Mutations in a minibinder against a bacterial EthD domain-containing protein

The target is a bacterial EthD domain-containing protein: MAEDSAANSQIVLNVLYNEPTDPAAFEAYYAQTHLPLVDKIAGLANAVLIKGLPNPDGSKPAFYRIAQLYFDSAEQMAASMGSPEGQAAVADLANFATGGVTVVAGTTT

The starting binder is: SALEEFRERMNRILELAEVASDDEKERVADLLIDLAVSLERYVQENPDASEEMRELLVAAVQVKDRYIVKAAQRRKRQQQ

Backbone model:
Amino acid sequence: MAEDSAANSQIVLNVLYNEPTDPAAFEAYYAQTHLPLVDKIAGLANAVLIKGLPNPDGSKPAFYRIAQLYFDSAEQMAASMGSPEGQAAVADLANFATGGVTVVAGTTT
Amino acid sequence: SALEEFRERMNRILELAEVASDDEKERVADLLIDLAVSLERYVQENPDASEEMRELLVAAVQVKDRYIVKAAQRRKRQQQ
Repeated sequence: MAEDSAANSQIVLNVLYNEPTDPAAFEAYYAQTHLPLVDKIAGLANAVLIKGLPNPDGSKPAFYRIAQLYFDSAEQMAASMGSPEGQAAVADLANFATGGVTVVAGTTT
Repeated sequence: SALEEFRERMNRILELAEVASDDEKERVADLLIDLAVSLERYVQENPDASEEMRELLVAAVQVKDRYIVKAAQRRKRQQQ
């Protein structure tokens, strides 16, 4: 019972994008170049792509976009992100994430 | 209006997507990308864009992202 609950948890790599200097250019590159590179990474259990919504007062959200990459274990995340394909995706961030990016690994509970 | 034109554009692309053959799916993806990019540019250039326009932008991004993810999943299954 407790072991089954722990076995259902996943590792999530959260990629938090700040507001880019040119959102239209970001969306074009993201769709045409970056996401195809992410697609080549083996071992992802799931990927969730998030667009930040305006705050209730109409101001810009804390993050422009969030990508959540799911892995079944920390070992799988290390293998996937350490692969040539994972390294290529990380290196590609500099080509379009002009507002900067924060990466946070976590585990679901 | 710009809002009506973007809505009609999205509706036309979605109609194409519903009937697209496998070899047309990349073109549908490109059209969805172009729409989302056009909406991003419109909102950048028009800070006073309506809430409805901003909601359409979000919807266009959602549809674009879902279509791209589904296409990637189809390619992986075909490579199996």

All structures and effects on binding described here are computed predictions, not measurements.

Do the binder mutations Q44L and A72R together favor or disfavor binding? They strongly disfavor predicted binding, so the starting design remains the current lead. In the binder's second helix, Gln44 hydrogen-bonds to target Asp22 and the Ala24 backbone, which a leucine side chain cannot do. In its third helix, Ala72 rests against target Asp39. The variant cannot be placed reliably on the target, so neither mutation can be singled out.

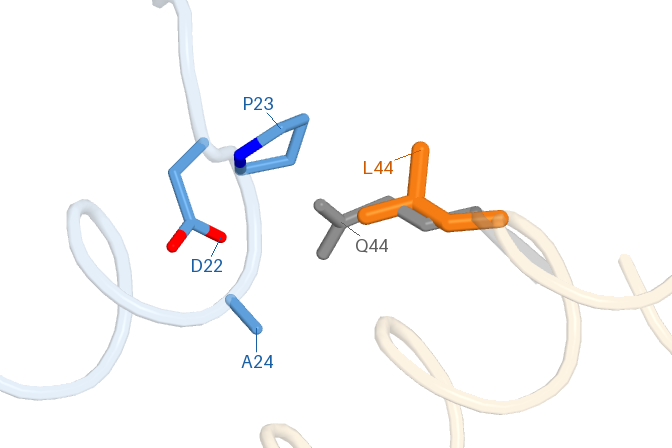
Q44L near target Asp22, Pro23 and Ala24, with the variant laid onto the earlier pose, the old side chain gray, the new one orange and target residues blue. Each close-up shows one of several predicted models, with close polar atoms joined by dashes; only those that persist from model to model count as bonds in the text.

Is V61D with A72L a good idea for binding? A good idea: predicted affinity rises, and both mutations are carried forward. In the binder's third helix, Asp61 keeps valine's contact with target Lys51 and adds a salt bridge to it, despite the nearby negative charge of target Glu27. Binder Leu72 puts a larger side chain against target Asp39. Either change could account for the gain.

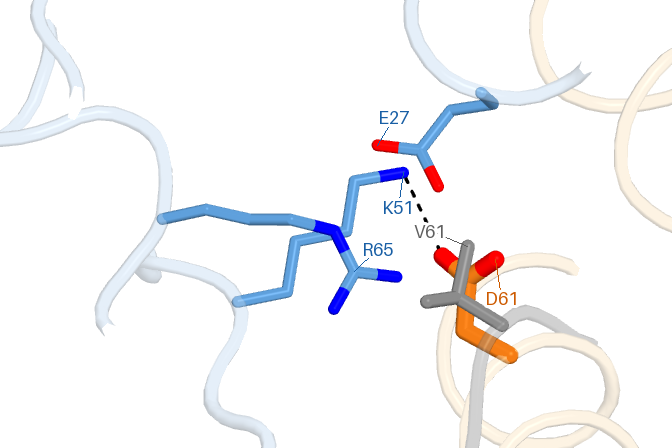
V61D with target Glu27, Lys51 and Arg65.

Do L57V and L72A strengthen binding? No, modelled binding gets much weaker than the current lead's. Binder Leu57 only grazes target Lys51, and valine makes no lasting contact, while alanine at binder position 72 hardly reaches target Asp39. Shortening both side chains probably loosens the fit, though their shares cannot be separated.

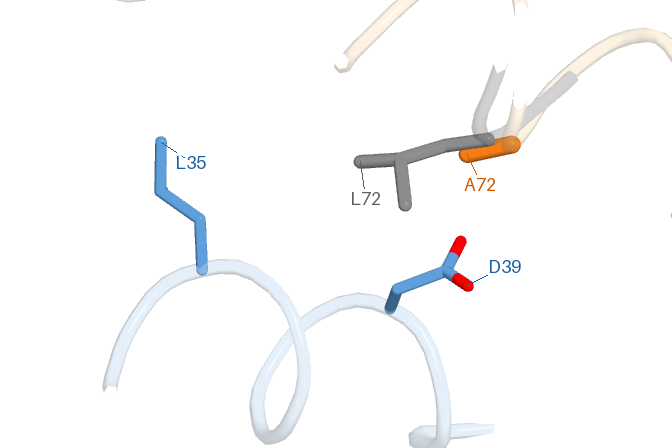
L72A with target Leu35 and Asp39.

How do V37I and Q44E alter the interaction? The predicted interaction is diminished, and the pair is dropped. In the second helix, binder Val37 touches target Ala24, Glu27 and Ala28, whereas isoleucine keeps only Ala28. Binder Glu44 still bonds to the target's Ala24 backbone, but trades the hydrogen bond with target Asp22 for a close approach of like charges. Both poorer packing and repulsion may contribute.

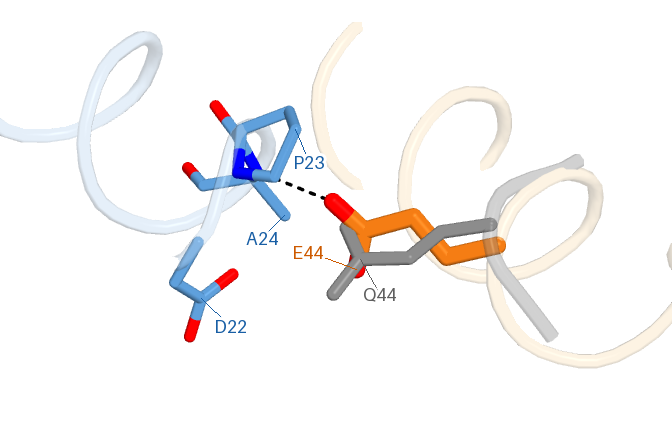
Q44E with target Asp22, Pro23 and Ala24.

Should the L57Y variant bind worse than the current lead? Yes, it is predicted to bind far worse. Binder Tyr57 gains a hydrogen bond to target Lys51, which leucine only brushes, but binder Gln44 loses its bond to the target's Ala24 backbone. The ring may disturb how the helices sit, although this exchange hardly explains so large a loss.

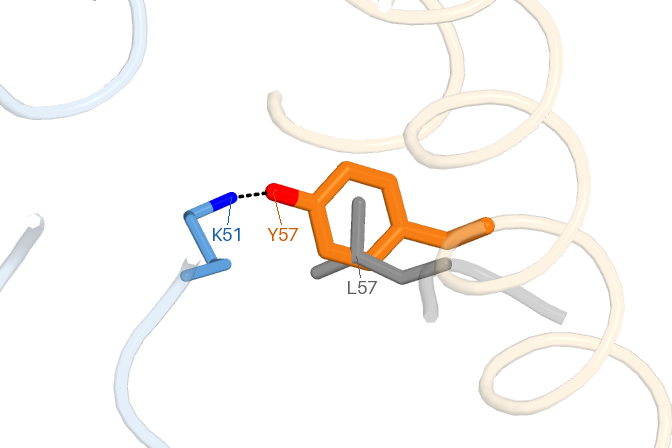
L57Y with target Lys51.

Is the E40M variant expected to keep, gain or lose binding? It is expected to lose a great deal, so Glu40 stays in the binder's second helix. Glutamate lies against target Pro23 and Ala24 and forms a salt bridge with target Lys51. Methionine keeps that packing and extends it to target Glu27, but has no charge for the bridge. Binder Asp61 and Asp65 also lose some packing. The negative charge appears to matter more here than extra nonpolar contact.

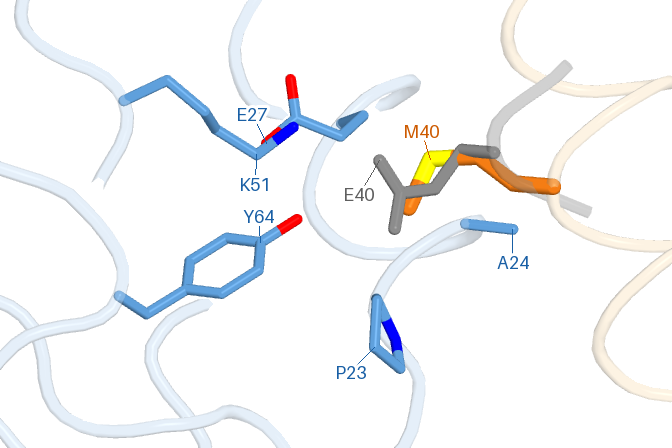
E40M with target Pro23, Ala24, Glu27, Lys51 and Tyr64.

Does Q73M favor or disfavor binding? It favors predicted binding and joins the current lead. In the third helix, binder Gln73 scarcely meets target Asn46, whereas methionine settles against it. As the only mutation in this round, it earns the credit, plausibly because its flexible, nonpolar side chain fits more closely against the target strand.

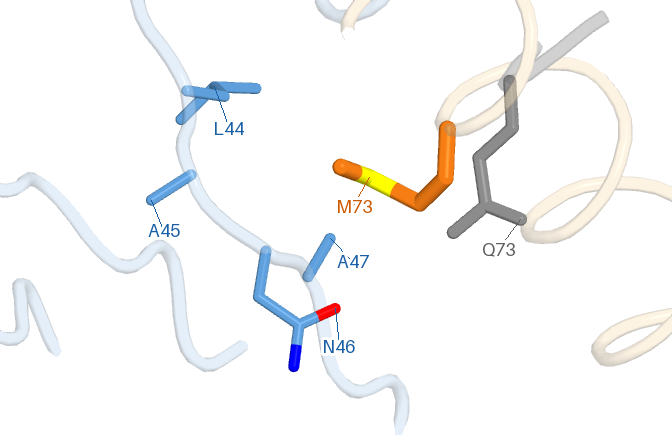
Q73M with target Leu44, Ala45, Asn46 and Ala47.

Is pairing I33L with K64H a good or bad idea? A bad idea, as computed binding drops sharply, and neither is kept. Leu33, in the binder's second helix, touches target Ala31 and Gln32 just as isoleucine does. In the third helix, histidine gives up binder Lys64's salt bridge with target Glu27 and only skims target Ala31. Binder Arg41 also loses a salt bridge with target Asp22. Which change does the damage is unresolved.

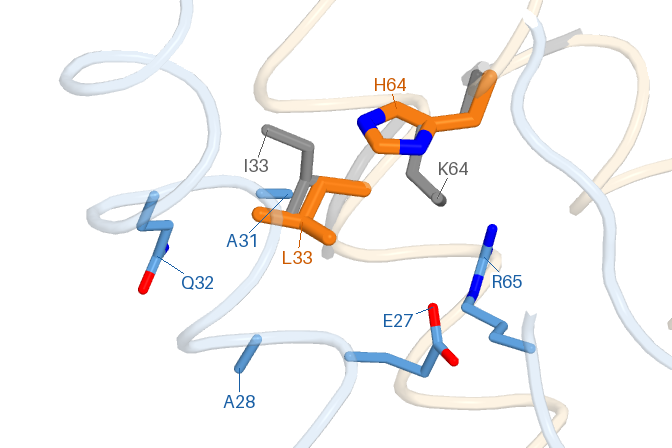
I33L and K64H with target Glu27, Ala31, Gln32 and Arg65.

Does L72Y strengthen binding to the target? No, predicted binding gets weaker, and leucine stays. Binder Tyr72 keeps the contact with target Asp39 and also reaches target Leu35. However, binder Met73 comes away from target Asn46, and binder Lys76 from target Leu44. The rigid ring seems to gain its contact at its neighbors' expense.

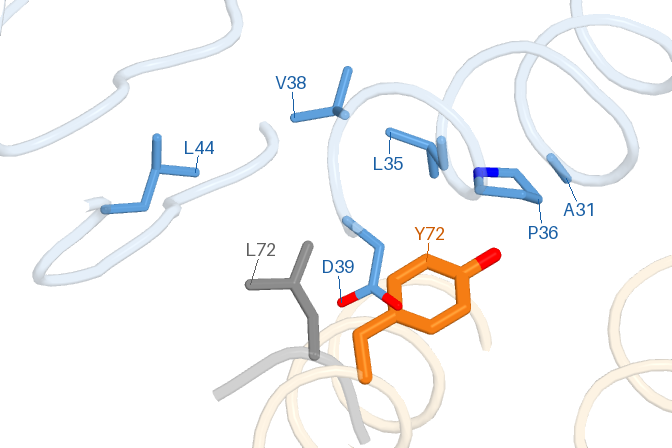
L72Y with target Leu35, Asp39 and Leu44.

What do Q44W and K76Y do to the interaction? The modelled interaction is greatly diminished, so the current lead stands. Binder Trp44 leans on target Pro23 without glutamine's hydrogen bonds. In the third helix, binder Tyr76 meets target Ala45 but gives up lysine's bonds to the target backbone at Asp39 and Ile41, along with its contact with target Leu44. Aromatic packing appears a poor substitute for hydrogen bonding at one or both sites.

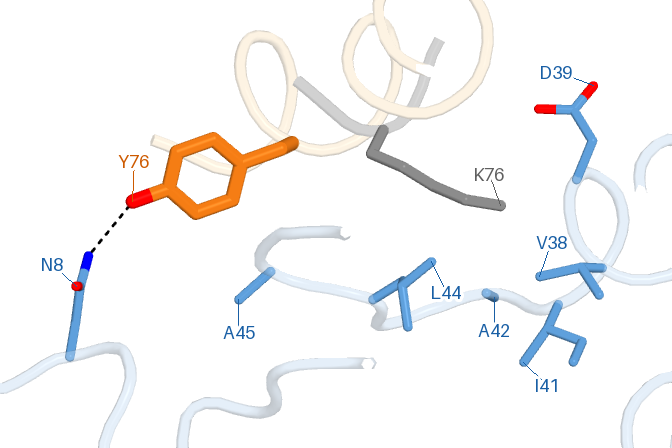
K76Y with target Asp39, Ile41, Leu44 and Ala45.

Should a variant with I33V and Q44I bind worse than the current lead? Yes, it is predicted to bind worse and is set aside. Binder Val33 preserves the contacts with target Ala31 and Gln32. Binder Ile44 touches target Pro23 but loses the hydrogen bonds to target Asp22 and the Ala24 backbone. That makes Q44I the likelier cause, though this round does not isolate it.

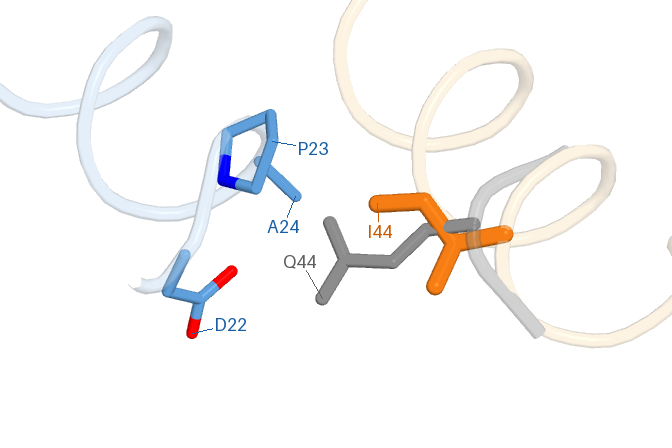
Q44I with target Asp22, Pro23 and Ala24.

Is L72E likely to keep, gain or lose binding? A large loss is predicted, and the mutation is discarded. Binder Leu72 lies against target Asp39, so glutamate there would put two acids together. The binder shifts instead, plausibly because of that repulsion: its Glu72 meets target Gln32, and its Ile33 slides from target Ala31 and Gln32 to Ala24, Glu27 and Ala28.

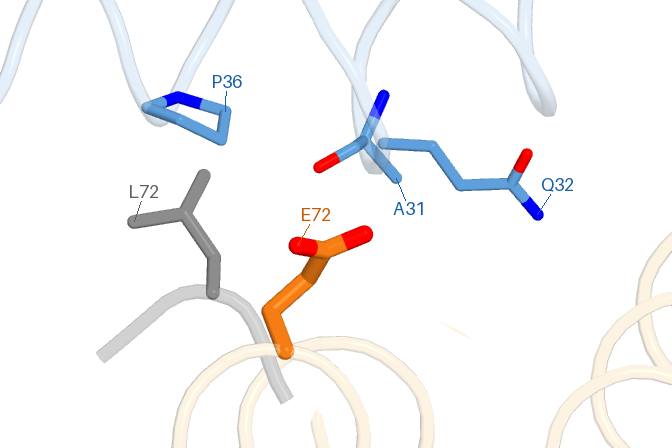
L72E with target Ala31, Gln32 and Pro36, the old binder laid onto the new pose.

Do L72M and K76R favor or disfavor binding? They favor computed binding, and both enter the current lead. Binder Met72 rests on target Asp39 as leucine does. Binder Arg76 retains lysine's backbone bonds to target Asp39 and Ile41 and its contact with target Leu44, while adding packing and a salt bridge with Asp39. Arginine's broad charged group can serve several partners at once, which may explain the gain, though methionine could also contribute.

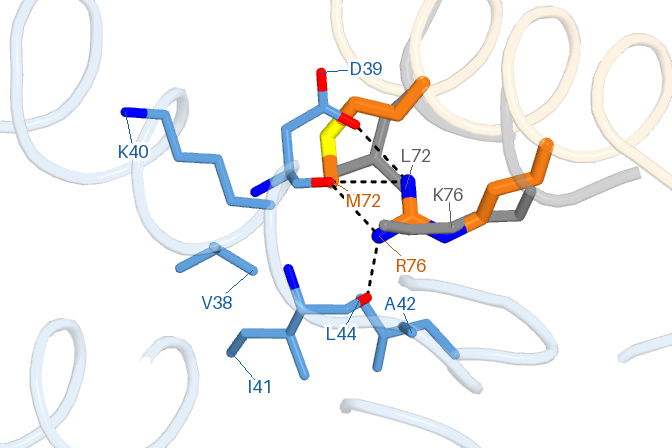
K76R and L72M with target Asp39, Ile41 and Leu44.

Are D65Y and I68Y a good idea together? A bad idea: predicted binding falls steeply, and neither is retained. In the third helix, binder Asp65 touches target Leu49 and forms a salt bridge with target Arg65, while binder Ile68 sits against target Leu35. The tyrosines remove a charge and may crowd this surface, but no dependable bound arrangement emerges to show their contacts.

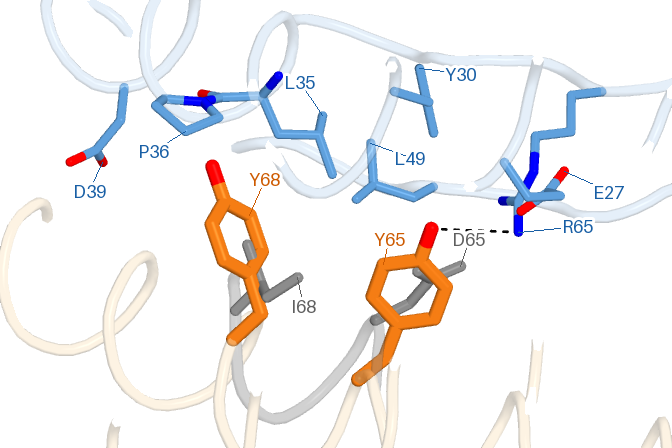
D65Y and I68Y with target Leu35, Leu49 and Arg65.

Does D65T strengthen binding? No, modelled binding weakens, so aspartate stays. Binder Thr65 still touches target Leu49 but cannot form the salt bridge with target Arg65. Binder Asp61 pairs with that arginine instead and leaves target Lys51. This suggests that the binder needs both aspartates to serve both positive charges.

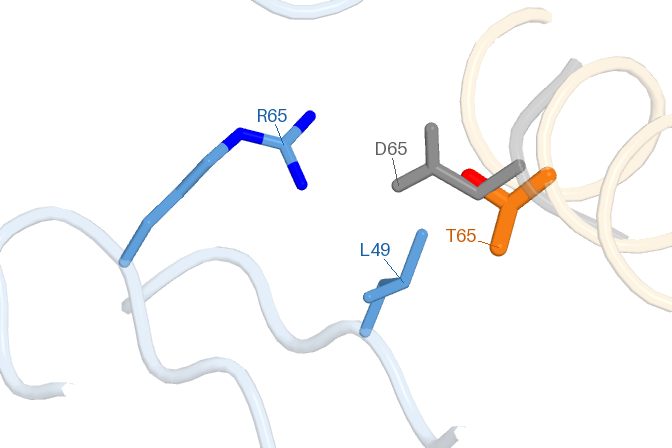
D65T with target Leu49 and Arg65.

How do E26D and K64M alter the interaction? They leave the predicted interaction about the same, and the current lead is unchanged. Binder position 26, in the second helix, has no lasting target contact with either acid. Binder Met64 loses lysine's salt bridge with target Glu27, but also removes a positive charge from beside target Arg65, and binder Arg76 gains a bond to the target's Val38 backbone. These effects may cancel, so losing the same bridge probably does not by itself explain the result with I33L and K64H.

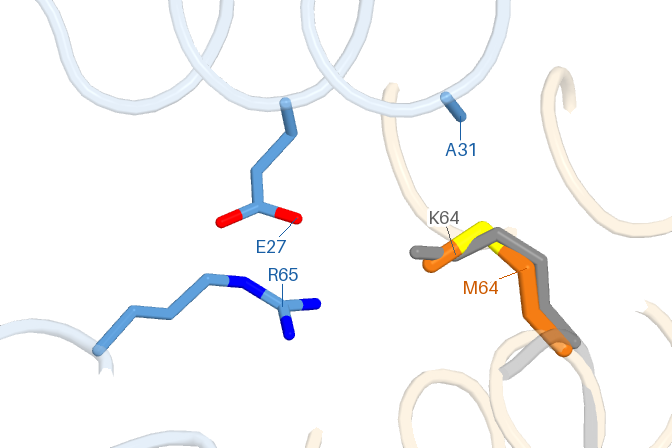
K64M with target Glu27, Ala31 and Arg65.

Should the variant with V19I and V58Q bind worse than the current lead? No, it is expected to bind about as well, though it is not adopted. Binder position 19, in the first helix, makes no sustained target contact before or after. Position 58, in the third, only brushes target Leu53 with either side chain. Both seem too peripheral for these changes to matter.

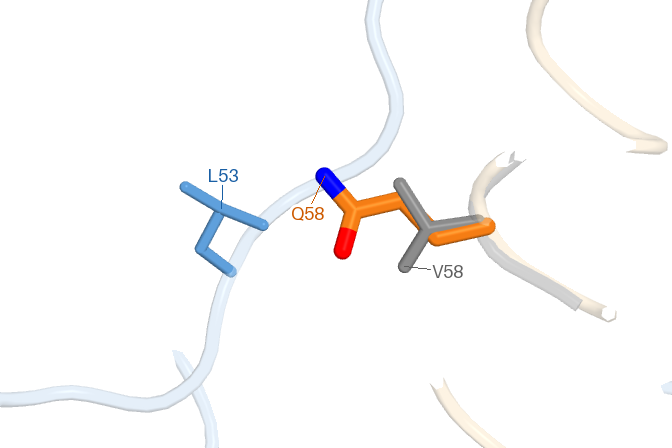
V58Q with target Leu53.

Is I33V alone expected to keep, gain or lose binding? It is expected to keep it, and the current lead retains isoleucine. The smaller valine still reaches target Ala31 and Gln32, while binder Arg76 picks up a bond to the target's Val38 backbone. This points to Q44I as the cause of the earlier paired loss, although the lead has changed since then.

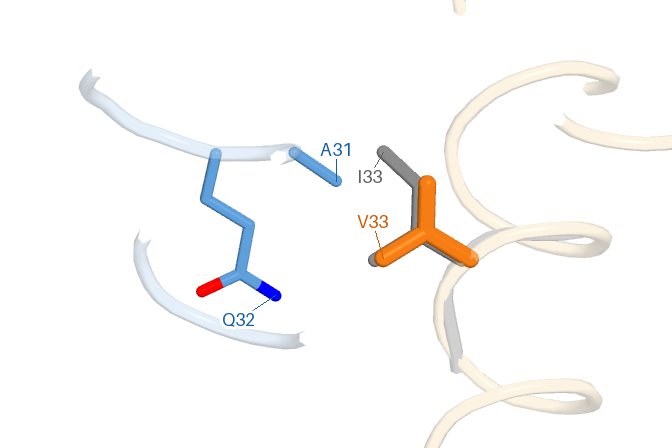
I33V with target Ala31 and Gln32.

The best design overall carries V61D, A72M, Q73M and K76R, and is predicted to bind far better than the start, with a confidently modelled interface: SALEEFRERMNRILELAEVASDDEKERVADLLIDLAVSLERYVQENPDASEEMRELLVAADQVKDRYIVKAMMRRRRQQQ

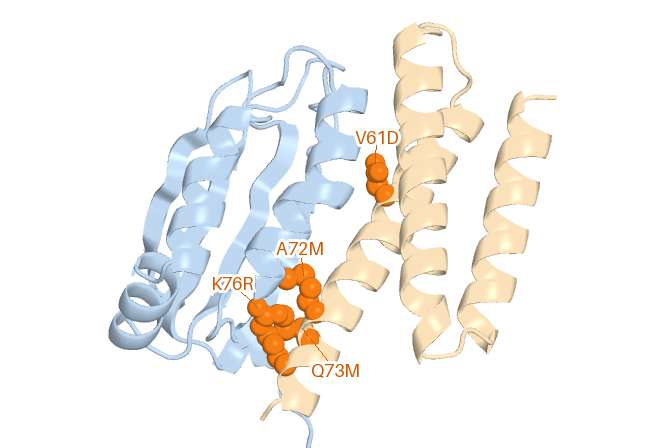
The final complex, with the target pale blue, the binder pale orange and side chains that differ from the start as orange spheres.

The predictions favor a binder whose second and third helices match the target's charges and hydrogen-bonding groups. Binder Glu40 and Asp65 should stay acidic to meet target Lys51 and Arg65, as single mutations at each indicate, and binder Asp61 also pairs with target Lys51. Binder Arg75 and Arg76 supply positive charge to target Asp39, with Arg76 also bonding to the nearby backbone. Glutamine appears best suited to binder position 44, where it bonds to target Asp22 and Ala24, although its replacements are tested only in pairs.

For packing, the predictions favor medium-sized, uncharged side chains on the binder: leucine or methionine at 72, methionine at 73, and the existing Val37, Ile68 and Val69. Position 33 accepts isoleucine or valine, and 64 appears to tolerate methionine. They disfavor acids facing target Asp22 or Asp39, and tyrosine at binder position 57 or 72. The paired variants with aromatic rings at 44 and 76, or at 65 and 68, also fare much worse. A new contact seems worthwhile mainly when the important contacts around it survive.